Target sequence, the protein archease from the Terrabacteria group: MTRFDIIDHTADAGIVAYGNDLREAFANAAYGMFSLVAELNGIGEGSCHEVNVEATDQEALLVAWLNELLYLFDVERVIFHRFDIIELENNRLQAKAYGEKIDKSRHLLKTEVKAATYHSLKIEKENGFRIQVILDM

Starting binder, a nanobody of 118 residues: QGQLVESGGGLVQPGGSLRLSCADAGDNFSDYVMAWYRQAPGKERELVARIYPNGAKVYADFVKGRFTISRDNAKSTLYLQMNSLKPEDTAMYYCARYGPSDPTKEYWGQGTRVTVSA

Structure prediction before any mutation:
């Protein structure tokens, strides 16, 4: 199953993430977003960050999930490449994000992603889950 | 330290509760990501909780359901309800405000002291 696709959008990139369930789709949305940020092949797992999010609905939860990961990338200087969704129900998310500290001598940074947005945001269920999210770059 | 003023700190026994407040005298309170940080003596400042304009809340792992962040946009006020306080929670607690698309643009309050002691 394809984890994500990149969609072309005016000034900003979008991604479409897939999953057999919503947990997988949320994990693949994060993976797709970070694939735009850096080359993820070969990223180690010396860092682990737990993320605990509550929101009023699934769309708000998704946007906050992705934006919290971008915050951690900016502040903790960690490139994440694997996401373990421990709990995702009742508009609550508990996850662990794995990666390693940025090392410009070893890591290839690509595009700056400033934020996940509500623009054209979709969470659709059809033989699995499909998430569309536009990123502010 | 900008226009953020914290209050509500004090001395409390283990297991007790406090409610911290942060008044934001600036414009457009509802547009900002808001957060509580804390700094214990000799330690680095650490995130306690964050609240996004869409109402989503993020908590540090050590919170474990004991604290609740909230906001009242009509009053331009951020809150932290702290329950089941432990001596380890003793710290200076700071209110922070970030731009919605640039987390490196931070504004901090002066802080309010919380002491948890038997």
């Amino acid at each position: 199953m394809t984890r994500f696709d990149i969609i072309d959008h005016t000034a900003d990139a979008g991604i479409v993430a897939y999953g057999n369930d919503l947990r997988e789709a949320f994990a693949n949305a994060a993976y797709g977003m970070f694939s735009l940020v850096a080359e993820l092949n070969g990223i180690g797992e010396g860092s682990c960050h737990e993320v605990n999010v509550e929101a009023t609905d699934q769309e708000a939860l998704l946007v906050a999930w992705l934006n919290e990961l971008l915050y951690l990338f900016d502040v903790e200087r960690v490139i994440f490449h694997r996401f373990d969704i421990i709990e995702l129900e009742n508009n609550r998310l508990q996850a662990k994000a794995y990666g390693e500290k940025i090392d410009k001598s070893r890591h290839l940074l690509k595009t700056e992603v400033k934020a996940a947005t509500y623009h054209s945001l979709k969470i659709e269920k059809e033989n699995g889950f499909r998430i569309q999210v536009i990123l502010d770059m | 330290q900008g226009q953020l003023v914290e209050s509500g700190g004090g001395l409390v026994q283990p297991g007790g509760s406090l409610r911290l407040s942060c008044a934001d005298a600036g414009d457009n309170f509802s547009d900002y990501v808001m957060a509580w940080y804390r700094q214990a003596p000799g330690k680095e400042r650490e995130l306690v909780a964050r609240i996004y304009p869409n109402g989503a809340k993020v908590y540090a792992d050590f919170v474990k359901g004991r604290f609740t962040i909230s906001r009242d946009n009509a009053k331009s006020t951020l809150y932290l309800q702290m329950n089941s306080l432990k001596p380890e929670d003793t710290a200076m607690y700071y209110c922070a405000r970030y731009g919605p698309s640039d987390p490196t643009k931070e504004y901090w309050g002066q802080g309010t002291r919380v002491t948890v002691s038997a």

The site on the target combines a strand carrying E50, N52, V53 and E54 with a helical face running from A60 to V75, which presents N67, E68, Y71 and D74. Target K114, A115, Y118 and D136 complete a surface rich in acidic groups. In the starting complex, the nanobody's CDR2 forms backbone hydrogen bonds with the strand and reaches the helix with its side chains, while CDR3 meets the helix around target Y71 and D74. Residues are numbered sequentially along each chain, not by an antibody scheme. All structures and effects on binding described here are computed predictions, not laboratory measurements. Each design is compared with its parent sequence, the best one up to that point.

The first edit, S to R at position 101 in CDR3, is expected to make little difference. The serine has no stable partner, whereas the arginine forms a salt bridge with target D136. Elsewhere, binder N54 loses its hydrogen bond and packing with target A60, which may offset the new ion pair. The starting sequence remains the parent.

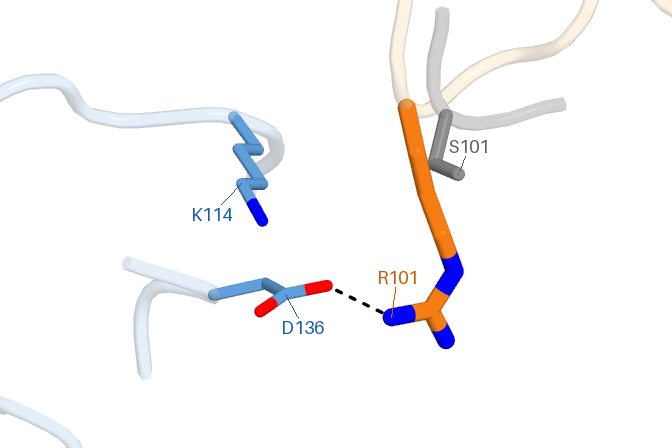
S to R at position 101 near target K114 and D136, with the old side chain in gray, the new one in orange and target residues in blue. The close-ups each come from a single predicted structure, whose polar contacts are dashed; the discussion ignores those that don't recur across predictions.

Combining Y to R at position 59 with S to R at position 101 is expected to help. In CDR2, residue 59 keeps its backbone hydrogen bond with target N52, but its packing shifts from target E54 to N52. Binder R101 again pairs with target D136, now close to the positive target K114. Since the edit at 101 does little alone, the gain probably depends on R59, whose charge may suit the acidic strand. Both edits enter the parent sequence.

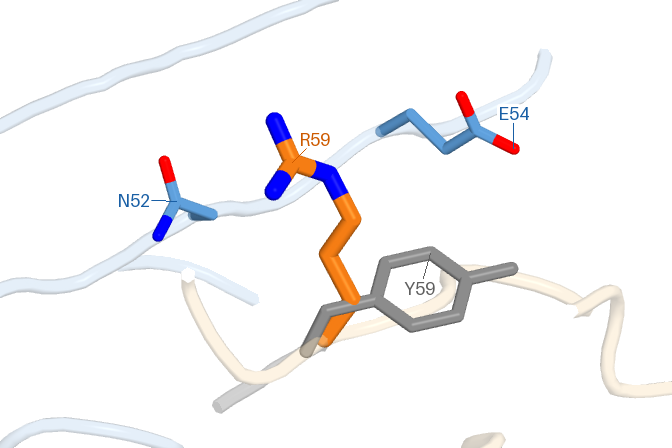
Y to R at position 59, beside target N52 and E54.

The calculation strongly favors P to V at position 100. The proline only grazes target K114 and A115, while the valine rests against target N67 on the helix. A compact branched side chain seems to fit this space better, and removing the proline ring may also let the CDR3 backbone settle more easily. V100 is carried forward.

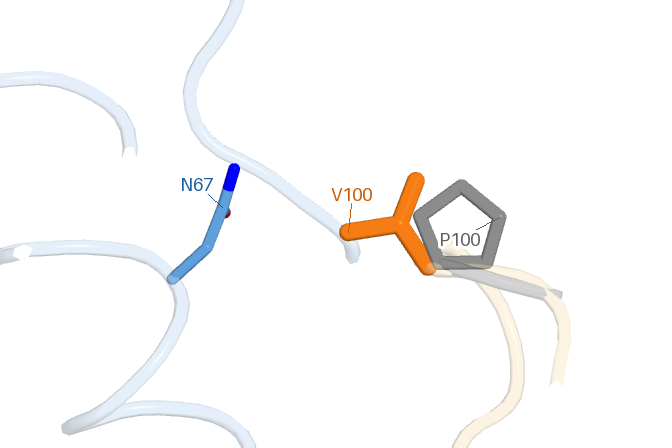
P to V at position 100, with target N67.

At the same site, V to G at position 100 is expected to hurt badly. Glycine makes no lasting contact, and the loss spreads along CDR3: binder P103 comes away from target Y71, and binder T104 from target D74. The valine therefore appears to steady the loop, which a flexible residue with no side chain cannot do. The parent sequence keeps V100.

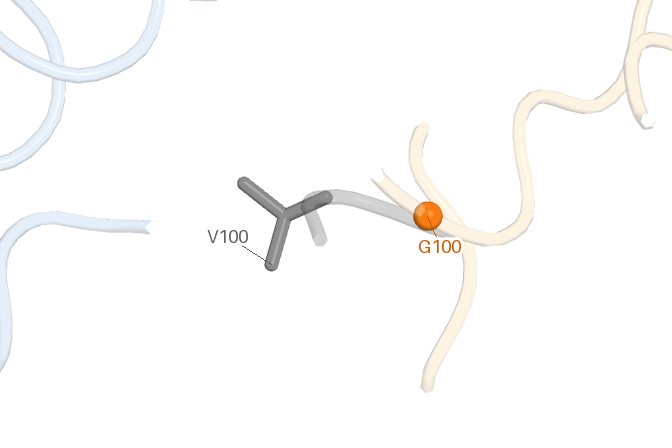
V to G at position 100, with the old binder laid onto the new pose and no target residue near enough to draw.

A design with two CDR2 edits, R to Y at position 50 and V to I at position 58, is strongly disfavored. In the parent, binder R50 forms a salt bridge with target E68 and lies against target Y71, while binder V58 touches target V53 and E68. The variant has no reliable predicted placement. Lost charge and added bulk are both plausible causes, but this design cannot separate them, and neither edit is kept.

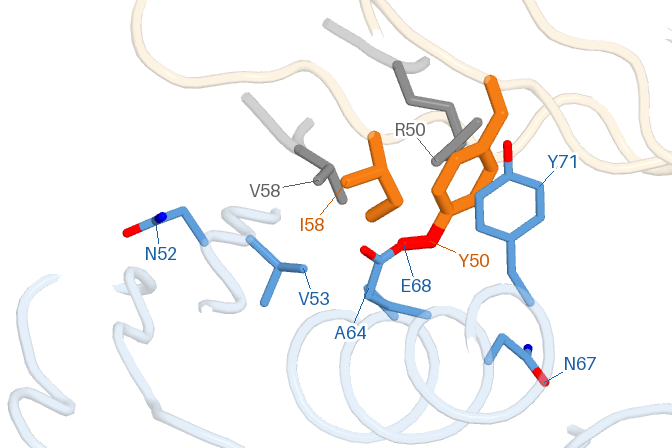
R to Y at position 50 and V to I at position 58, among target N52, V53, A64, N67, E68 and Y71.

The reversal R to Y at position 59 is expected to hurt. Tyrosine retains the backbone pairing with target N52 and even adds a hydrogen bond to it, but its packing returns to target E54. This single edit supports the earlier reading that arginine suits the position better, perhaps through its charge or its fit against N52. R59 stays.

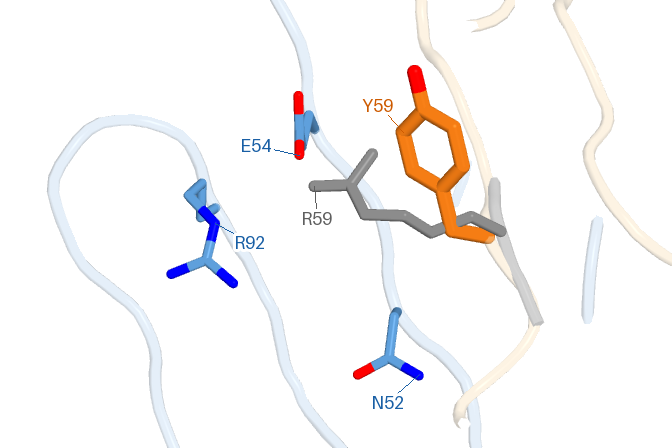
R to Y at position 59, with target N52, E54 and R92.

Another reversal, R to S at position 101, leaves predicted binding about the same. Serine makes a hydrogen bond to target D136 in place of the salt bridge, and no longer puts a positive charge beside target K114. The arginine's attraction and repulsion may roughly cancel, a reminder to judge an ion pair together with its neighbors. The parent sequence retains R101.

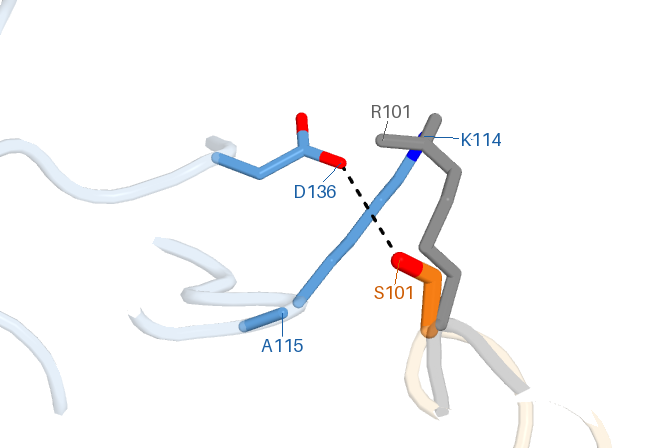
R to S at position 101, near target K114, A115 and D136.

The calculation is likewise indifferent to R to T at position 59 paired with V to L at position 100. Threonine preserves the backbone pairing with target N52, trading the arginine's packing for another hydrogen bond to that residue. Leucine keeps the contact with target N67 and extends to target A115. Both edits may be harmless, or a gain at one may hide a loss at the other. Neither is adopted.

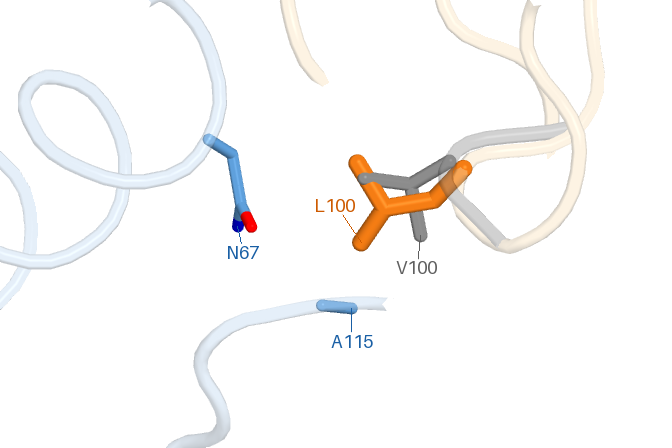
V to L at position 100, with target N67 and A115.

Together, A to H at position 56 and Y to V at position 98 are expected to hurt severely. In the parent, the methyl group of binder A56 sits against target A55, and binder Y98 in CDR3 leans on target Y71. The edited nanobody cannot be placed with confidence, so its contacts are unknown. One edit could crowd the interface and the other leave a gap, but their shares are unresolved. The parent sequence stands.

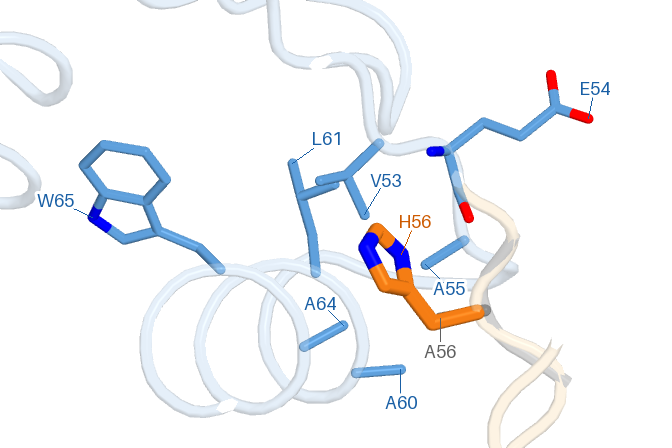
A to H at position 56, with the variant laid onto the earlier design's pose among target V53, E54, A55, A60, L61, A64 and W65.

V to R at position 58 is heavily disfavored by the calculation. The valine lies against target V53 and E68, and with arginine no dependable complex emerges. A positive charge near E68 might seem attractive, but this residue lies between two that pair with the target backbone, where there is probably little room for a long, charged side chain. The edit is dropped.

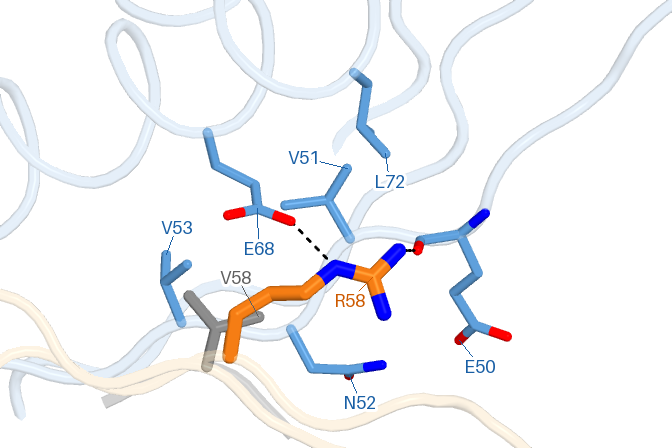
V to R at position 58, with target E50, V51, N52, V53, E68 and L72.

V to L at position 58 is also expected to hurt greatly. Leucine touches the same target residues, V53 and E68, while binder Y52 shifts its packing from target N67 to A64. These modest changes do not fully explain so large a penalty, although they suggest that a slightly bigger side chain disturbs the seating of CDR2. V58 is retained.

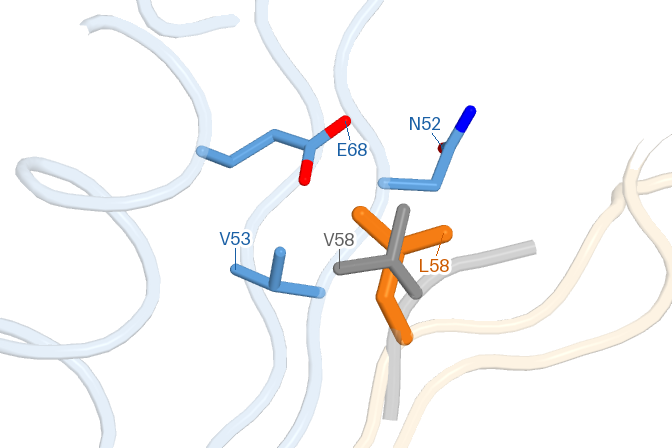
V to L at position 58, beside target N52, V53 and E68.

The calculation strongly disfavors a design with Y to E at position 98 and V to T at position 100. Glutamate hardly reaches target Y71, and threonine, though shaped like valine, loses the contact with target N67. Binder R101 also parts from target K114 and D136, and binder P103 from target D74. Making these two packing residues more polar seems to loosen much of CDR3, though neither edit can be blamed alone. Both are set aside.

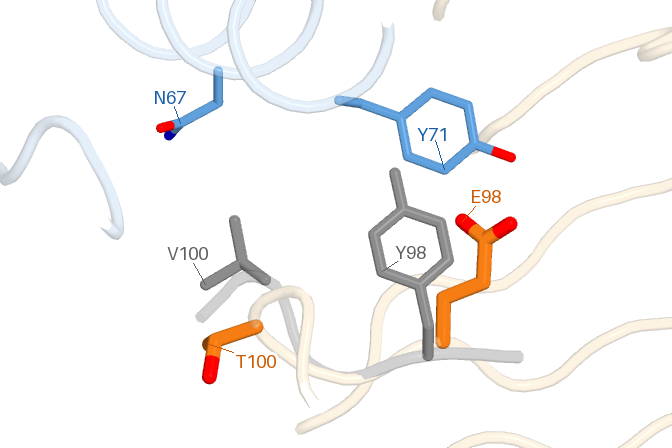
Y to E at position 98 and V to T at position 100, with target N67 and Y71.

A to V at position 56 is expected to hurt a great deal. Alanine fits against target A55, but the valine variant yields no trustworthy arrangement of the two proteins. Since valine is still nonpolar, size is the likely problem, an inference that also fits the earlier design containing histidine here. The parent sequence keeps A56.

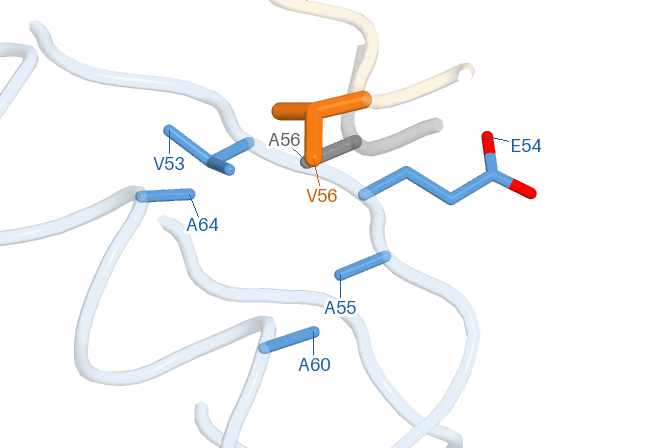
A to V at position 56, among target V53, E54, A55, A60 and A64.

E to Q at position 106, in CDR3, is favored by the calculation. Both side chains form a hydrogen bond with target Y71, so the contacts alone do not account for the gain. A reasonable inference is that the amide preserves this bond while removing a negative charge from a loop facing an acidic surface. Q106 joins the parent sequence.

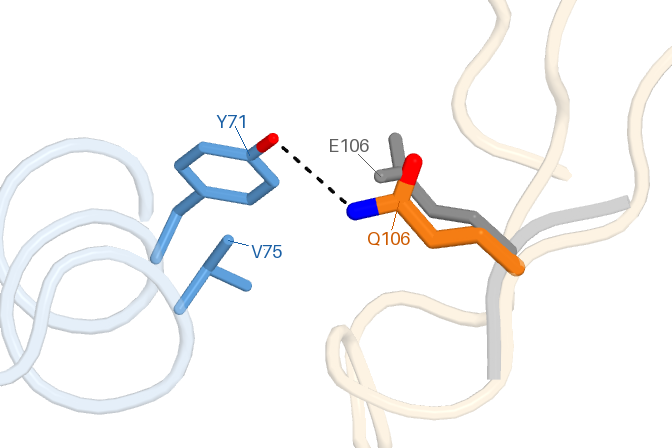
E to Q at position 106, with target Y71 and V75.

Made alone, R to Y at position 50 is strongly disfavored. Arginine offers a charge to target E68 and a packing surface to target Y71, and with tyrosine the nanobody's placement becomes uncertain. An aromatic ring could supply packing but cannot replace the salt bridge, which is probably the critical loss. This edit would suffice to explain the earlier result with I58, leaving the effect of isoleucine itself unknown. R50 stays.

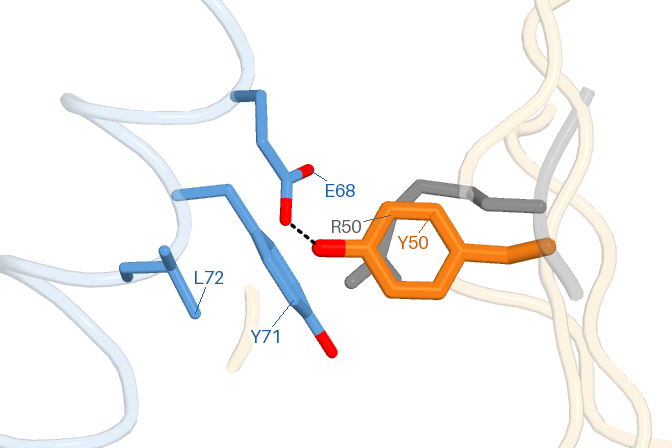
R to Y at position 50, near target E68, Y71 and L72.

Y to V at position 98, on its own, is expected to hurt substantially. The shorter side chain loses the tyrosine's contact with target Y71. The effect also reaches CDR2, where binder Y52 gives up its packing with target N67 and its hydrogen bond to the backbone of target E68, and binder N54 loses its bond to the backbone of target A60. The ring may thus help orient the whole nanobody, and Y98 is kept.

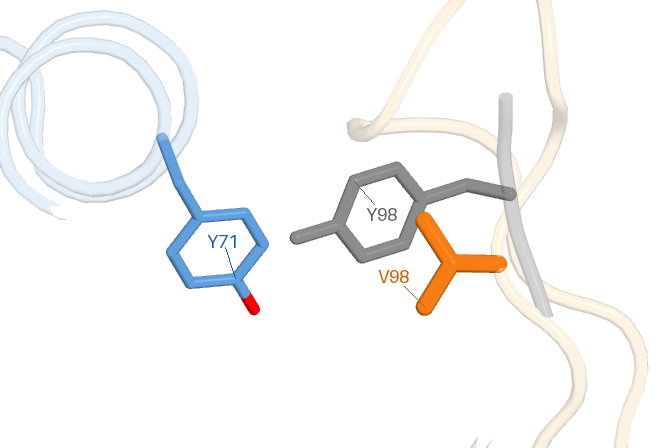
Y to V at position 98, with target Y71.

The best design overall carries Y to R at position 59, P to V at position 100, S to R at position 101 and E to Q at position 106. The calculation favors it strongly over the start, and its interface is predicted with confidence.

Its sequence is: QGQLVESGGGLVQPGGSLRLSCADAGDNFSDYVMAWYRQAPGKERELVARIYPNGAKVRADFVKGRFTISRDNAKSTLYLQMNSLKPEDTAMYYCARYGVRDPTKQYWGQGTRVTVSA

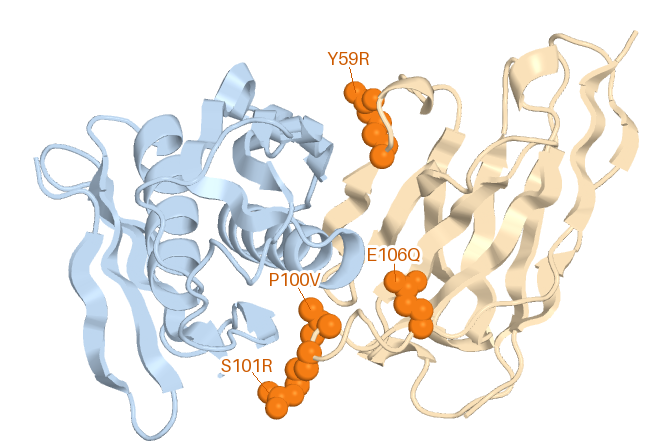
The whole final complex, with the target in pale blue, the binder in pale orange and the side chains that differ from the start as orange spheres.

Against this target, the predictions favor a binder that fits closely along the strand and surrounds Y71 on the helix. In CDR2, binder residues 57 and 59 pair with the backbone of target E54 and N52, and the side chains beside them do best when small: alanine at 56 and valine at 58. Arginine at 50 supplies the salt bridge to target E68. At 59, arginine is preferred to tyrosine, while threonine is tolerated in the company of L100. Binder Y37, Y52 and N54 add hydrogen bonds in the model, though no edit tests them.

In CDR3, the predictions favor tyrosine at 98 against target Y71, a branched nonpolar residue such as valine at 100 against target N67 and A115, and a neutral amide at 106. The salt bridge from binder position 101 appears optional. The changes they argue against are added bulk at 56 or 58, loss of the arginine at 50 or the ring at 98, proline or glycine at 100, and a negative charge at 106.